User: The target is a beta-hydroxyacyl-ACP dehydratase from Acetobacteraceae, and the binder is a nanobody, numbered sequentially.

Target: MSGRELGSFVIAADHPCLPGHFPGRPLVPGVVLLDEVFALVAADPGMTGRVVGGLANAKFLNPVRADQRVMVRIDRTVPNRLGFSCSVAEAEVLTGVLLLGEPA

Starting nanobody: QVQLQESGGGLVQAGGSLRLSCAASGNTANIYGMGWYRQAPGKEREFVAAITRGGSTKYADSVKGRFTISRDNAKNTVYLQMNSLKPEDTAVYYCASFNYRYWGQGTQVTVSS

The predicted pose of the binder on its target:
């Protein structure tokens, strides 16, 4: 995994988008993971007036379960795109590319 | 298609408070994260605060401890409580979805000294 470490997050088992009570650790839907990634990227001071304008692609490599710590890394590949990767215990679980827009 | 509408802006003295609202309408079933940006004349639009559908929040360092973002998922509405306002908070405040495909038209906040 390369790039800059942006931060991490944990989806708690009681997260409102997960099943209420689950005897194991419920799987975290991909859209819930992306929601947290977008928030971390939006808050990154390195965005320098640019905003996330969308998702070019995402690849879900391994399942993520509640209460696992997800580490997010980003790297710049070209001016209007931001690569990101997510890992659990150094195993990649999600990769993708965000589209960067100009402020309106 | 989603429309976002801000409200609650106005003129307030330094040290005062305002509460902004952002109501989402249209095809809102897949709205997840939402956030606030602001833009002062001649400056770049800057991040203020974000909230995920699950309630996780992020703030710009310049507003941390003074602003609070919250949401009512049943009403598809996000709020920004702004306390201890300073003249440098003067800007047009924009509501946006997390994927930033949708933006409101903005609401003016003016903080007088």
């Amino acid at each position: 995994m390369s790039g800059r470490e942006l931060g991490s997050f944990v989806i708690a088992a009681d997260h409102p988008c997960l099943p209420g009570h689950f005897p194991g650790r419920p799987l975290v839907p991909g859209v819930v993971l992306l929601d947290e990634v977008f928030a971390l990227v939006a808050a990154d001071p390195g965005m320098t007036g640019r905003v996330v304008g969308g998702l070019a692609n995402a690849k879900f490599l391994n399942p993520v379960r509640a209460d696992q710590r997800v580490m997010v890394r980003i790297d710049r590949t070209v001016p209007n795109r931001l690569g990101f990767s997510c890992s659990v215990a150094e195993a990649e679980v999600l990769t993708g590319v965000l589209l960067l827009g100009e402020p309106a | 298609q989603v429309q976002l509408q801000e409200s609650g802006g106005g003129l307030v003295q330094a040290g005062g408070s305002l509460r902004l609202s952002c109501a989402a309408s249209g095809n809102t079933a897949n709205i997840y994260g939402m956030g606030w940006y602001r833009q002062a004349p001649g400056k770049e639009r800057e991040f203020v605060a974000a909230i995920t559908r699950g309630g996780s929040t992020k703030y710009a360092d310049s507003v941390k401890g003074r602003f609070t973002i919250s949401r009512d998922n049943a009403k598809n509405t996000v709020y920004l409580q702004m306390n201890s306002l300073k003249p440098e908070d003067t800007a047009v405040y924009y509501c946006a979805s997390f994927n930033y495909r949708y933006w409101g038209q903005g609401t003016q906040v003016t903080v007088s000294s």

How does it sit?

Expert: All structures and outcomes here are computed, with no experimental check. The nanobody covers the target's helix from V31 to A43 and a neighboring strand. Its CDR1 and CDR2 hydrogen-bond to target D35 and E36, CDR3 meets target F38, A42 and V52, and the framework rests on target A42, A43, G49, V51 and P103. This is the first template, the design each candidate mutates and is compared with until one beats it.

User: Take binder G to P at position 33 and K to R at 58. G33's backbone bonds to target D35, and K58 lies against target A39, L40 and A43.

Expert: Predicted binding is essentially unchanged. P33 packs against target D35 and F38 and R58 reaches the target's S8 backbone, but binder Y32 and F98 lose packing, perhaps offsetting this.

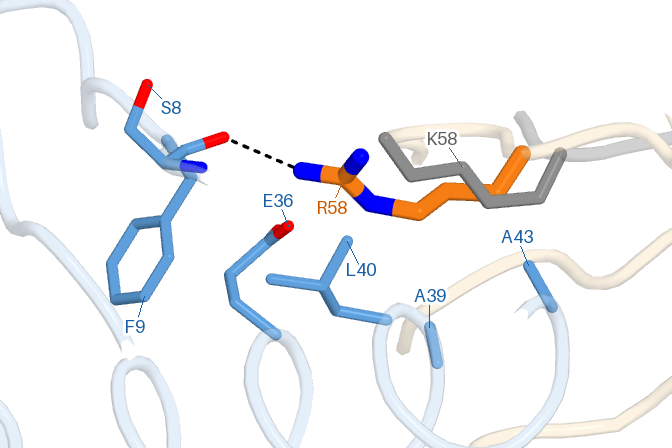
K to R at 58 near target S8, A39 and L40, with old side chains gray, new ones orange and target residues blue. These views use one predicted model apiece and draw its polar contacts as dashes; the discussion ignores those that don't recur across predictions.

User: What about G to P at 33 with F to I at 98 in CDR3? F98 contacts target D35 and F38.

Expert: This scores above the template and replaces it. P33 covers target D35 and F38, I98 meets target A42, and binder R53 gains a salt bridge to D35. The smaller I98 may leave room for proline.

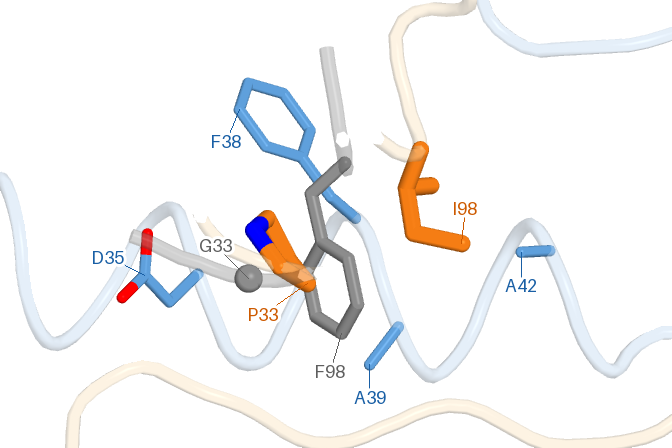
G to P at 33 and F to I at 98, by target D35, F38 and A42.

User: Y to N at 32 and Y to H at 100? Y32 grazes target D35, and Y100 has no steady contact.

Expert: Predicted binding is greatly reduced. N32 bonds to target D35 and touches A39, but in a different pose, so these contacts aren't simple additions.

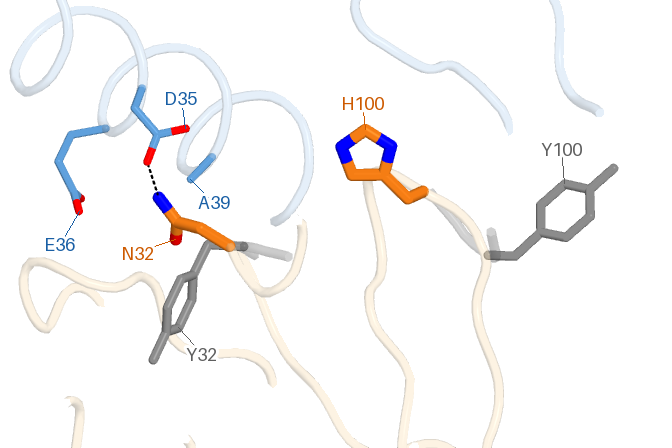
Y to N at 32 and Y to H at 100, overlaid on the new pose by target D35, E36 and A39.

User: Y to H at 32, plus I to V at 98, which rests on target A42?

Expert: It scores level with the template, which stays. H32 still skims target D35 and V98 loses steady contact, suggesting the A42 contact is dispensable.

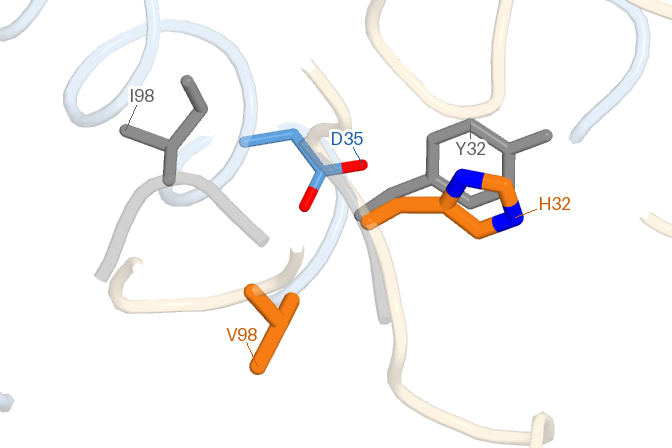
Y to H at 32 and I to V at 98, overlaid on the new pose by target D35.

User: K to Y at 58 and R to G at 101? K58 touches target A39 and L40, while R101 has no stable partner.

Expert: This is expected to be a stronger binder and becomes the template. Y58 covers target A39 and L40 and bonds to E36, plausibly suiting a nonpolar patch with an acidic edge. Binder N99 also gains a backbone bond to target V52, which G101 might permit by loosening CDR3.

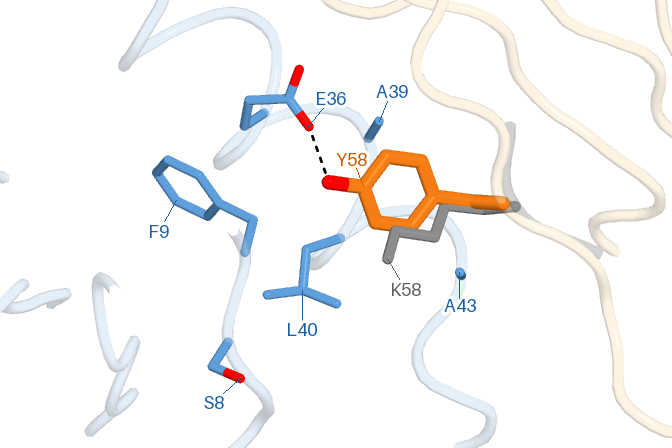
K to Y at 58, facing target E36, A39 and L40.

User: N to S at 30, which makes no steady contact, and P to S at 33, which covers target D35, F38 and A39?

Expert: Predicted binding is reduced. S33 hydrogen-bonds to target D35, but that apparently cannot replace proline's nonpolar packing.

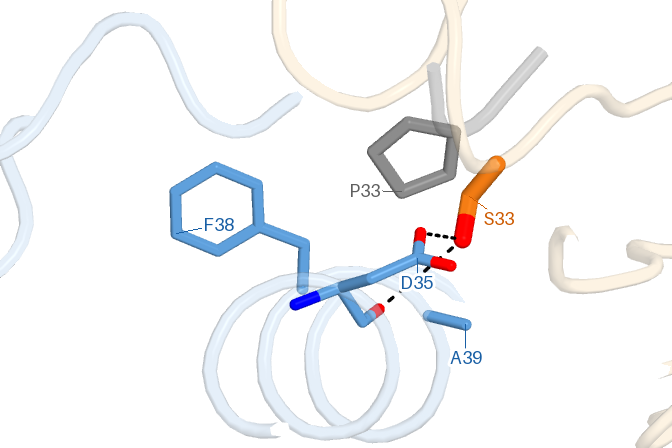
P to S at 33, beside target D35, F38 and A39.

User: A to P at 50 and I to F at 98? A50 brushes target A39, and I98 now contacts F38 and A42.

Expert: It scores far below the template, with no reliable pose. Proline could distort the strand entering CDR2, or phenylalanine could crowd binder P33.

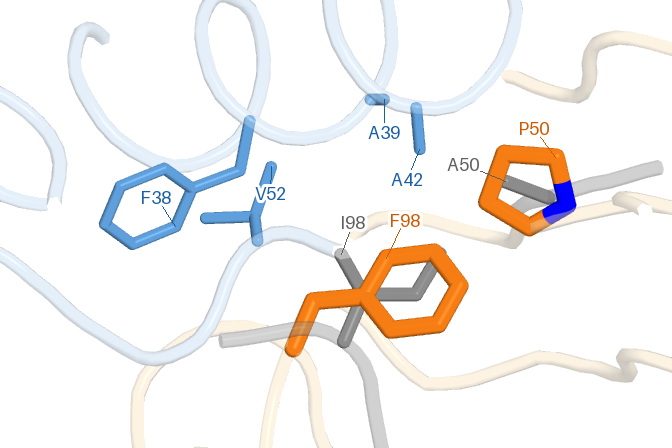
A to P at 50 and I to F at 98, near target F38, A39 and A42.

User: G to Q at 54 and Y to W at 58? Binder G54 skims target H15 to C17, and Y58 engages E36, A39 and L40.

Expert: Predicted binding holds steady, so the template stays. Q54 reaches target V32, and W58 adds target F9 while keeping the E36 bond. Either ring seems to serve.

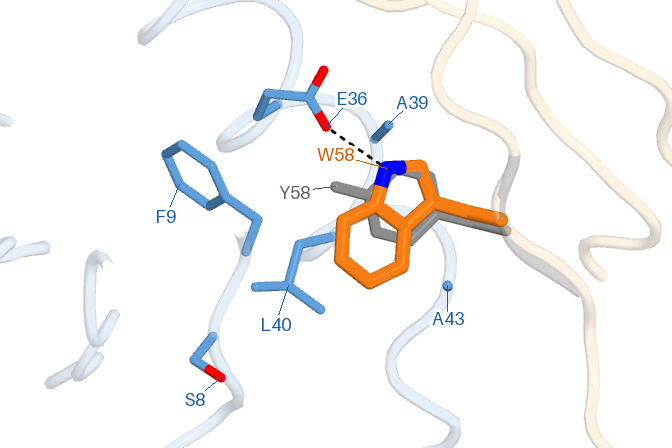
Y to W at 58, by target F9, E36 and L40.

User: Y to D at both 58 and 100? Y58 has those same partners, and Y100 just grazes target F38.

Expert: A much weaker binder is expected, and no pose is dependable. Added negative charge probably suits this acidic helix poorly.

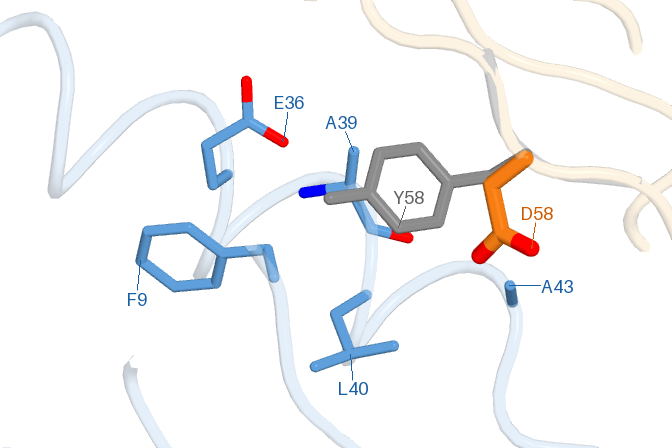
Y to D at 58, placed on the earlier pose by target E36, A39 and L40.

User: R to G at 53 and I to Q at 98? R53 touches target C17 and V31 and grips D35 by backbone bond and salt bridge; I98 contacts F38 and A42.

Expert: This scores below the template. G53 of the binder loses steady contact, Q98 hardly engages, and N99's bonds to the target strand disappear. Either mutation could be responsible.

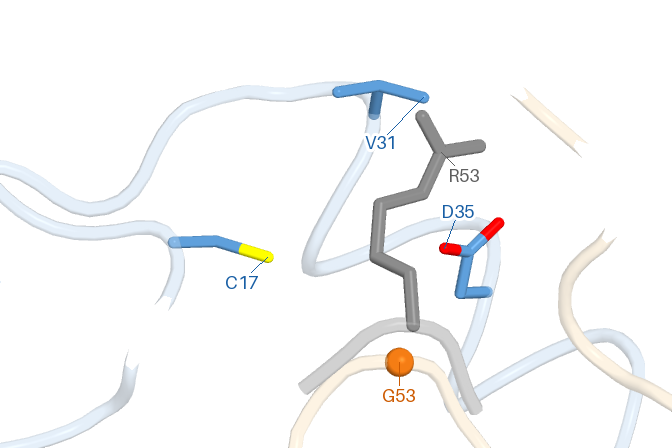
R to G at 53, near target C17, V31 and D35.

User: Y to A at 58, over target E36, A39 and L40, with N to G at 99? N99 touches target F38 and bonds to the V52 and G54 backbones.

Expert: Predicted binding drops. A58 scarcely reaches the helix and G99 keeps only the V52 bond, so both side chains probably contribute.

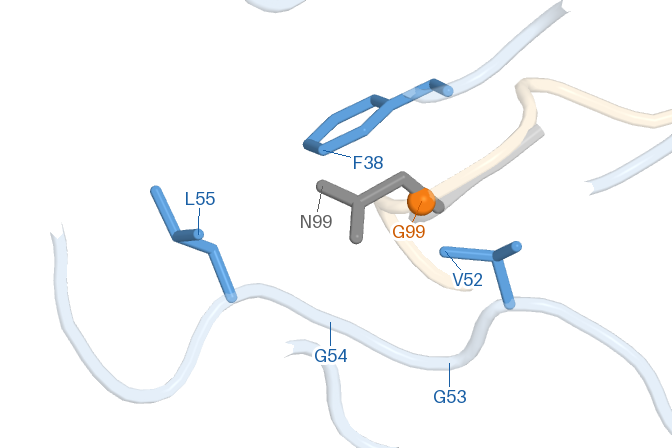
N to G at 99, beside target F38, V52 and G54.

User: Y to D at 100 and G to Y at 101? Y100 skims target F38, and binder G101 has no steady partner.

Expert: The candidate scores far below the template. Y101 meets target G53 and G101, but binder N99 loses its hold on target V52, suggesting CDR3 is displaced.

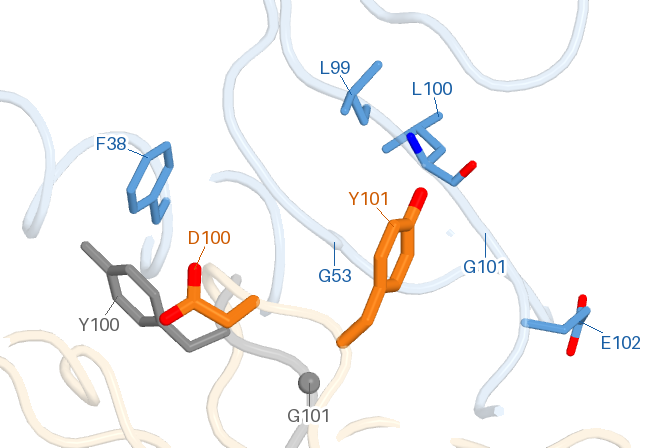
Y to D at 100 and G to Y at 101, near target F38, G53 and G101.

User: R to M at 53 and Y to M at 58? Besides packing, they bond to target D35 and E36 respectively.

Expert: Predicted binding is about the same, and the template stays. M53 keeps the backbone bond to target D35 and packs against C17, while M58 covers A39, L40 and A43. Packing may matter more than the lost side-chain bonds.

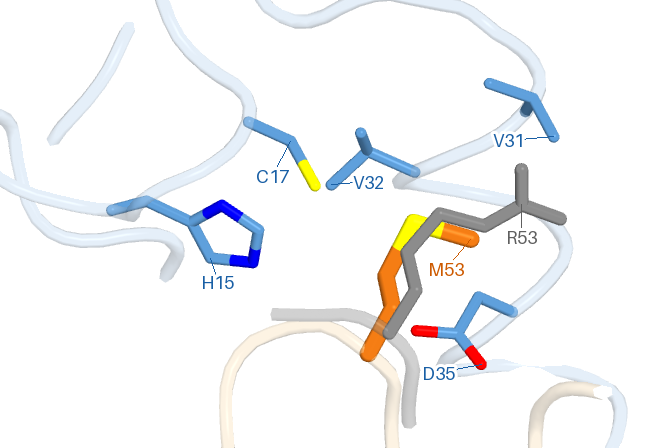
R to M at 53, by target C17, V31 and D35.

User: Y to L at 32, which grazes target D35, and S to N at 56, which bonds to target E36?

Expert: Predicted binding is improved, making this the template. L32 remains marginal, while N56 bonds to both target E36 and the V10 backbone. The amide's longer reach is a plausible cause, though it isn't isolated.

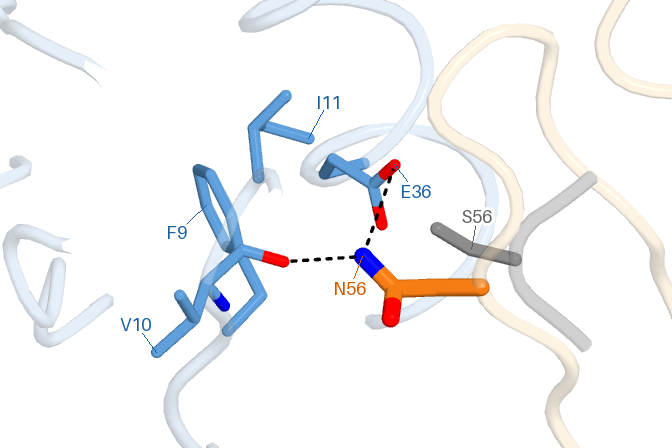
S to N at 56, near target V10 and E36.

User: L to G at 32 and Y to K at 100? L32 brushes target D35, and Y100 now rests on target F38.

Expert: Expect a weaker binder. K100 makes no steady contact and the framework loses target G49. Losing the ring beside F38 may loosen the fit.

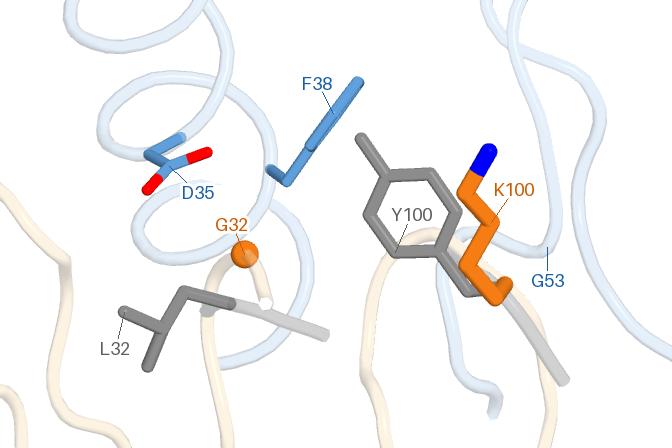
L to G at 32 and Y to K at 100, near target D35 and F38.

User: L to Y at 32, again by target D35, with P to H at 33, over D35, F38 and A39?

Expert: It scores below the template. Y32 has no steady contact, H33 touches only target D35, and backbone bonds to target D35, G49 and V52 vanish. Histidine probably fits this spot poorly.

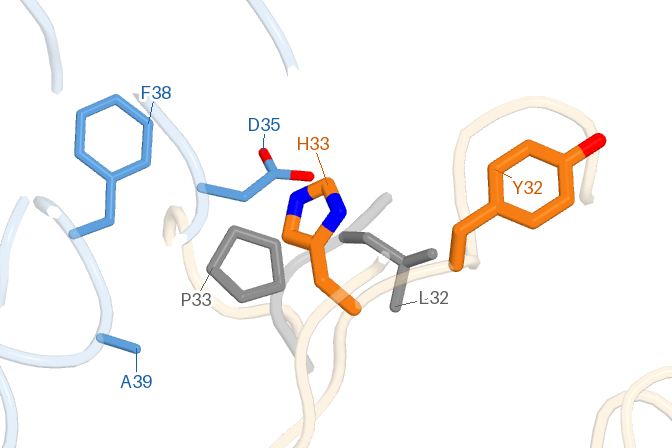
L to Y at 32 and P to H at 33, beside target D35, F38 and A39.

User: P to L at 33 and Y to N at 58? Between them they engage target D35, E36, F38, A39 and L40.

Expert: Predicted binding falls sharply. L33 keeps target D35 and F38, but N58 touches only A39, and backbone bonds to D35 and G49 break. Both replacements may cover the helix less well.

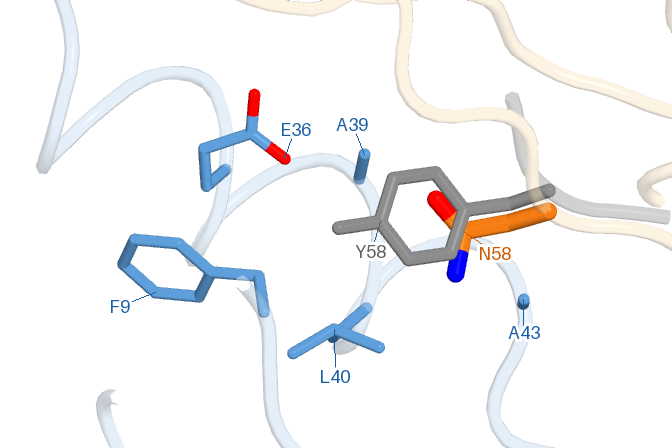
Y to N at 58, facing target E36, A39 and L40.

User: From those same contacts, what about P to G at 33 and Y to K at 58?

Expert: Restoring these starting residues scores far below the template. Both regain their original contacts, but proline's packing and tyrosine's bond to target E36 are gone, suggesting the pair matters.

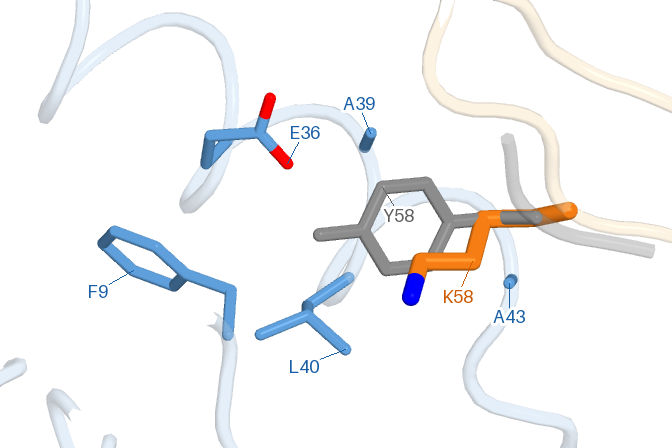
Y to K at 58, by target E36, L40 and A43.

User: Which design is best overall?

Expert: The template carrying L32, P33, N56, Y58, I98 and G101. It scores far above the start, with a confidently predicted interface.

Final nanobody: QVQLQESGGGLVQAGGSLRLSCAASGNTANILPMGWYRQAPGKEREFVAAITRGGNTYYADSVKGRFTISRDNAKNTVYLQMNSLKPEDTAVYYCASINYGYWGQGTQVTVSS

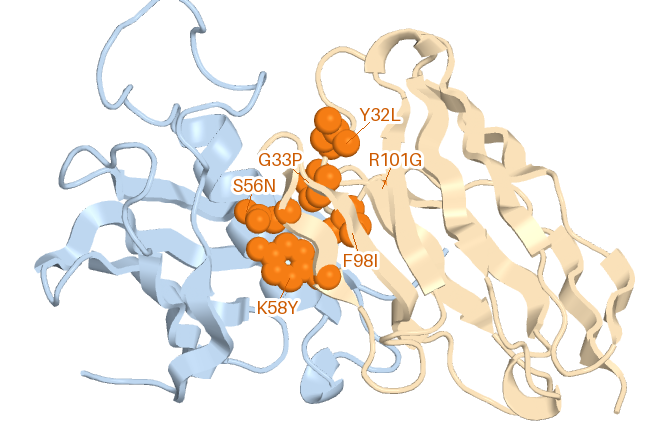
The final complex, with the target pale blue, the binder pale orange and mutated side chains as orange spheres.

User: What does this target want from a binder?

Expert: The predictions favor close coverage of its helix, though paired mutations blur individual credit. On the binder, they favor proline at 33 against target D35, F38 and A39, a modest aliphatic residue at 98, and an aromatic or methionine at 58 over target A39 and L40. A long side chain at 53 covers target D35, N56 bridges target E36 and V10, and N99 bonds to the target strand, with Y100 beside target F38. The predictions disfavor small or short polar residues at 58, stripping the side chains at 53 or 99, replacing P33 or Y100, and adding aspartate near this acidic helix.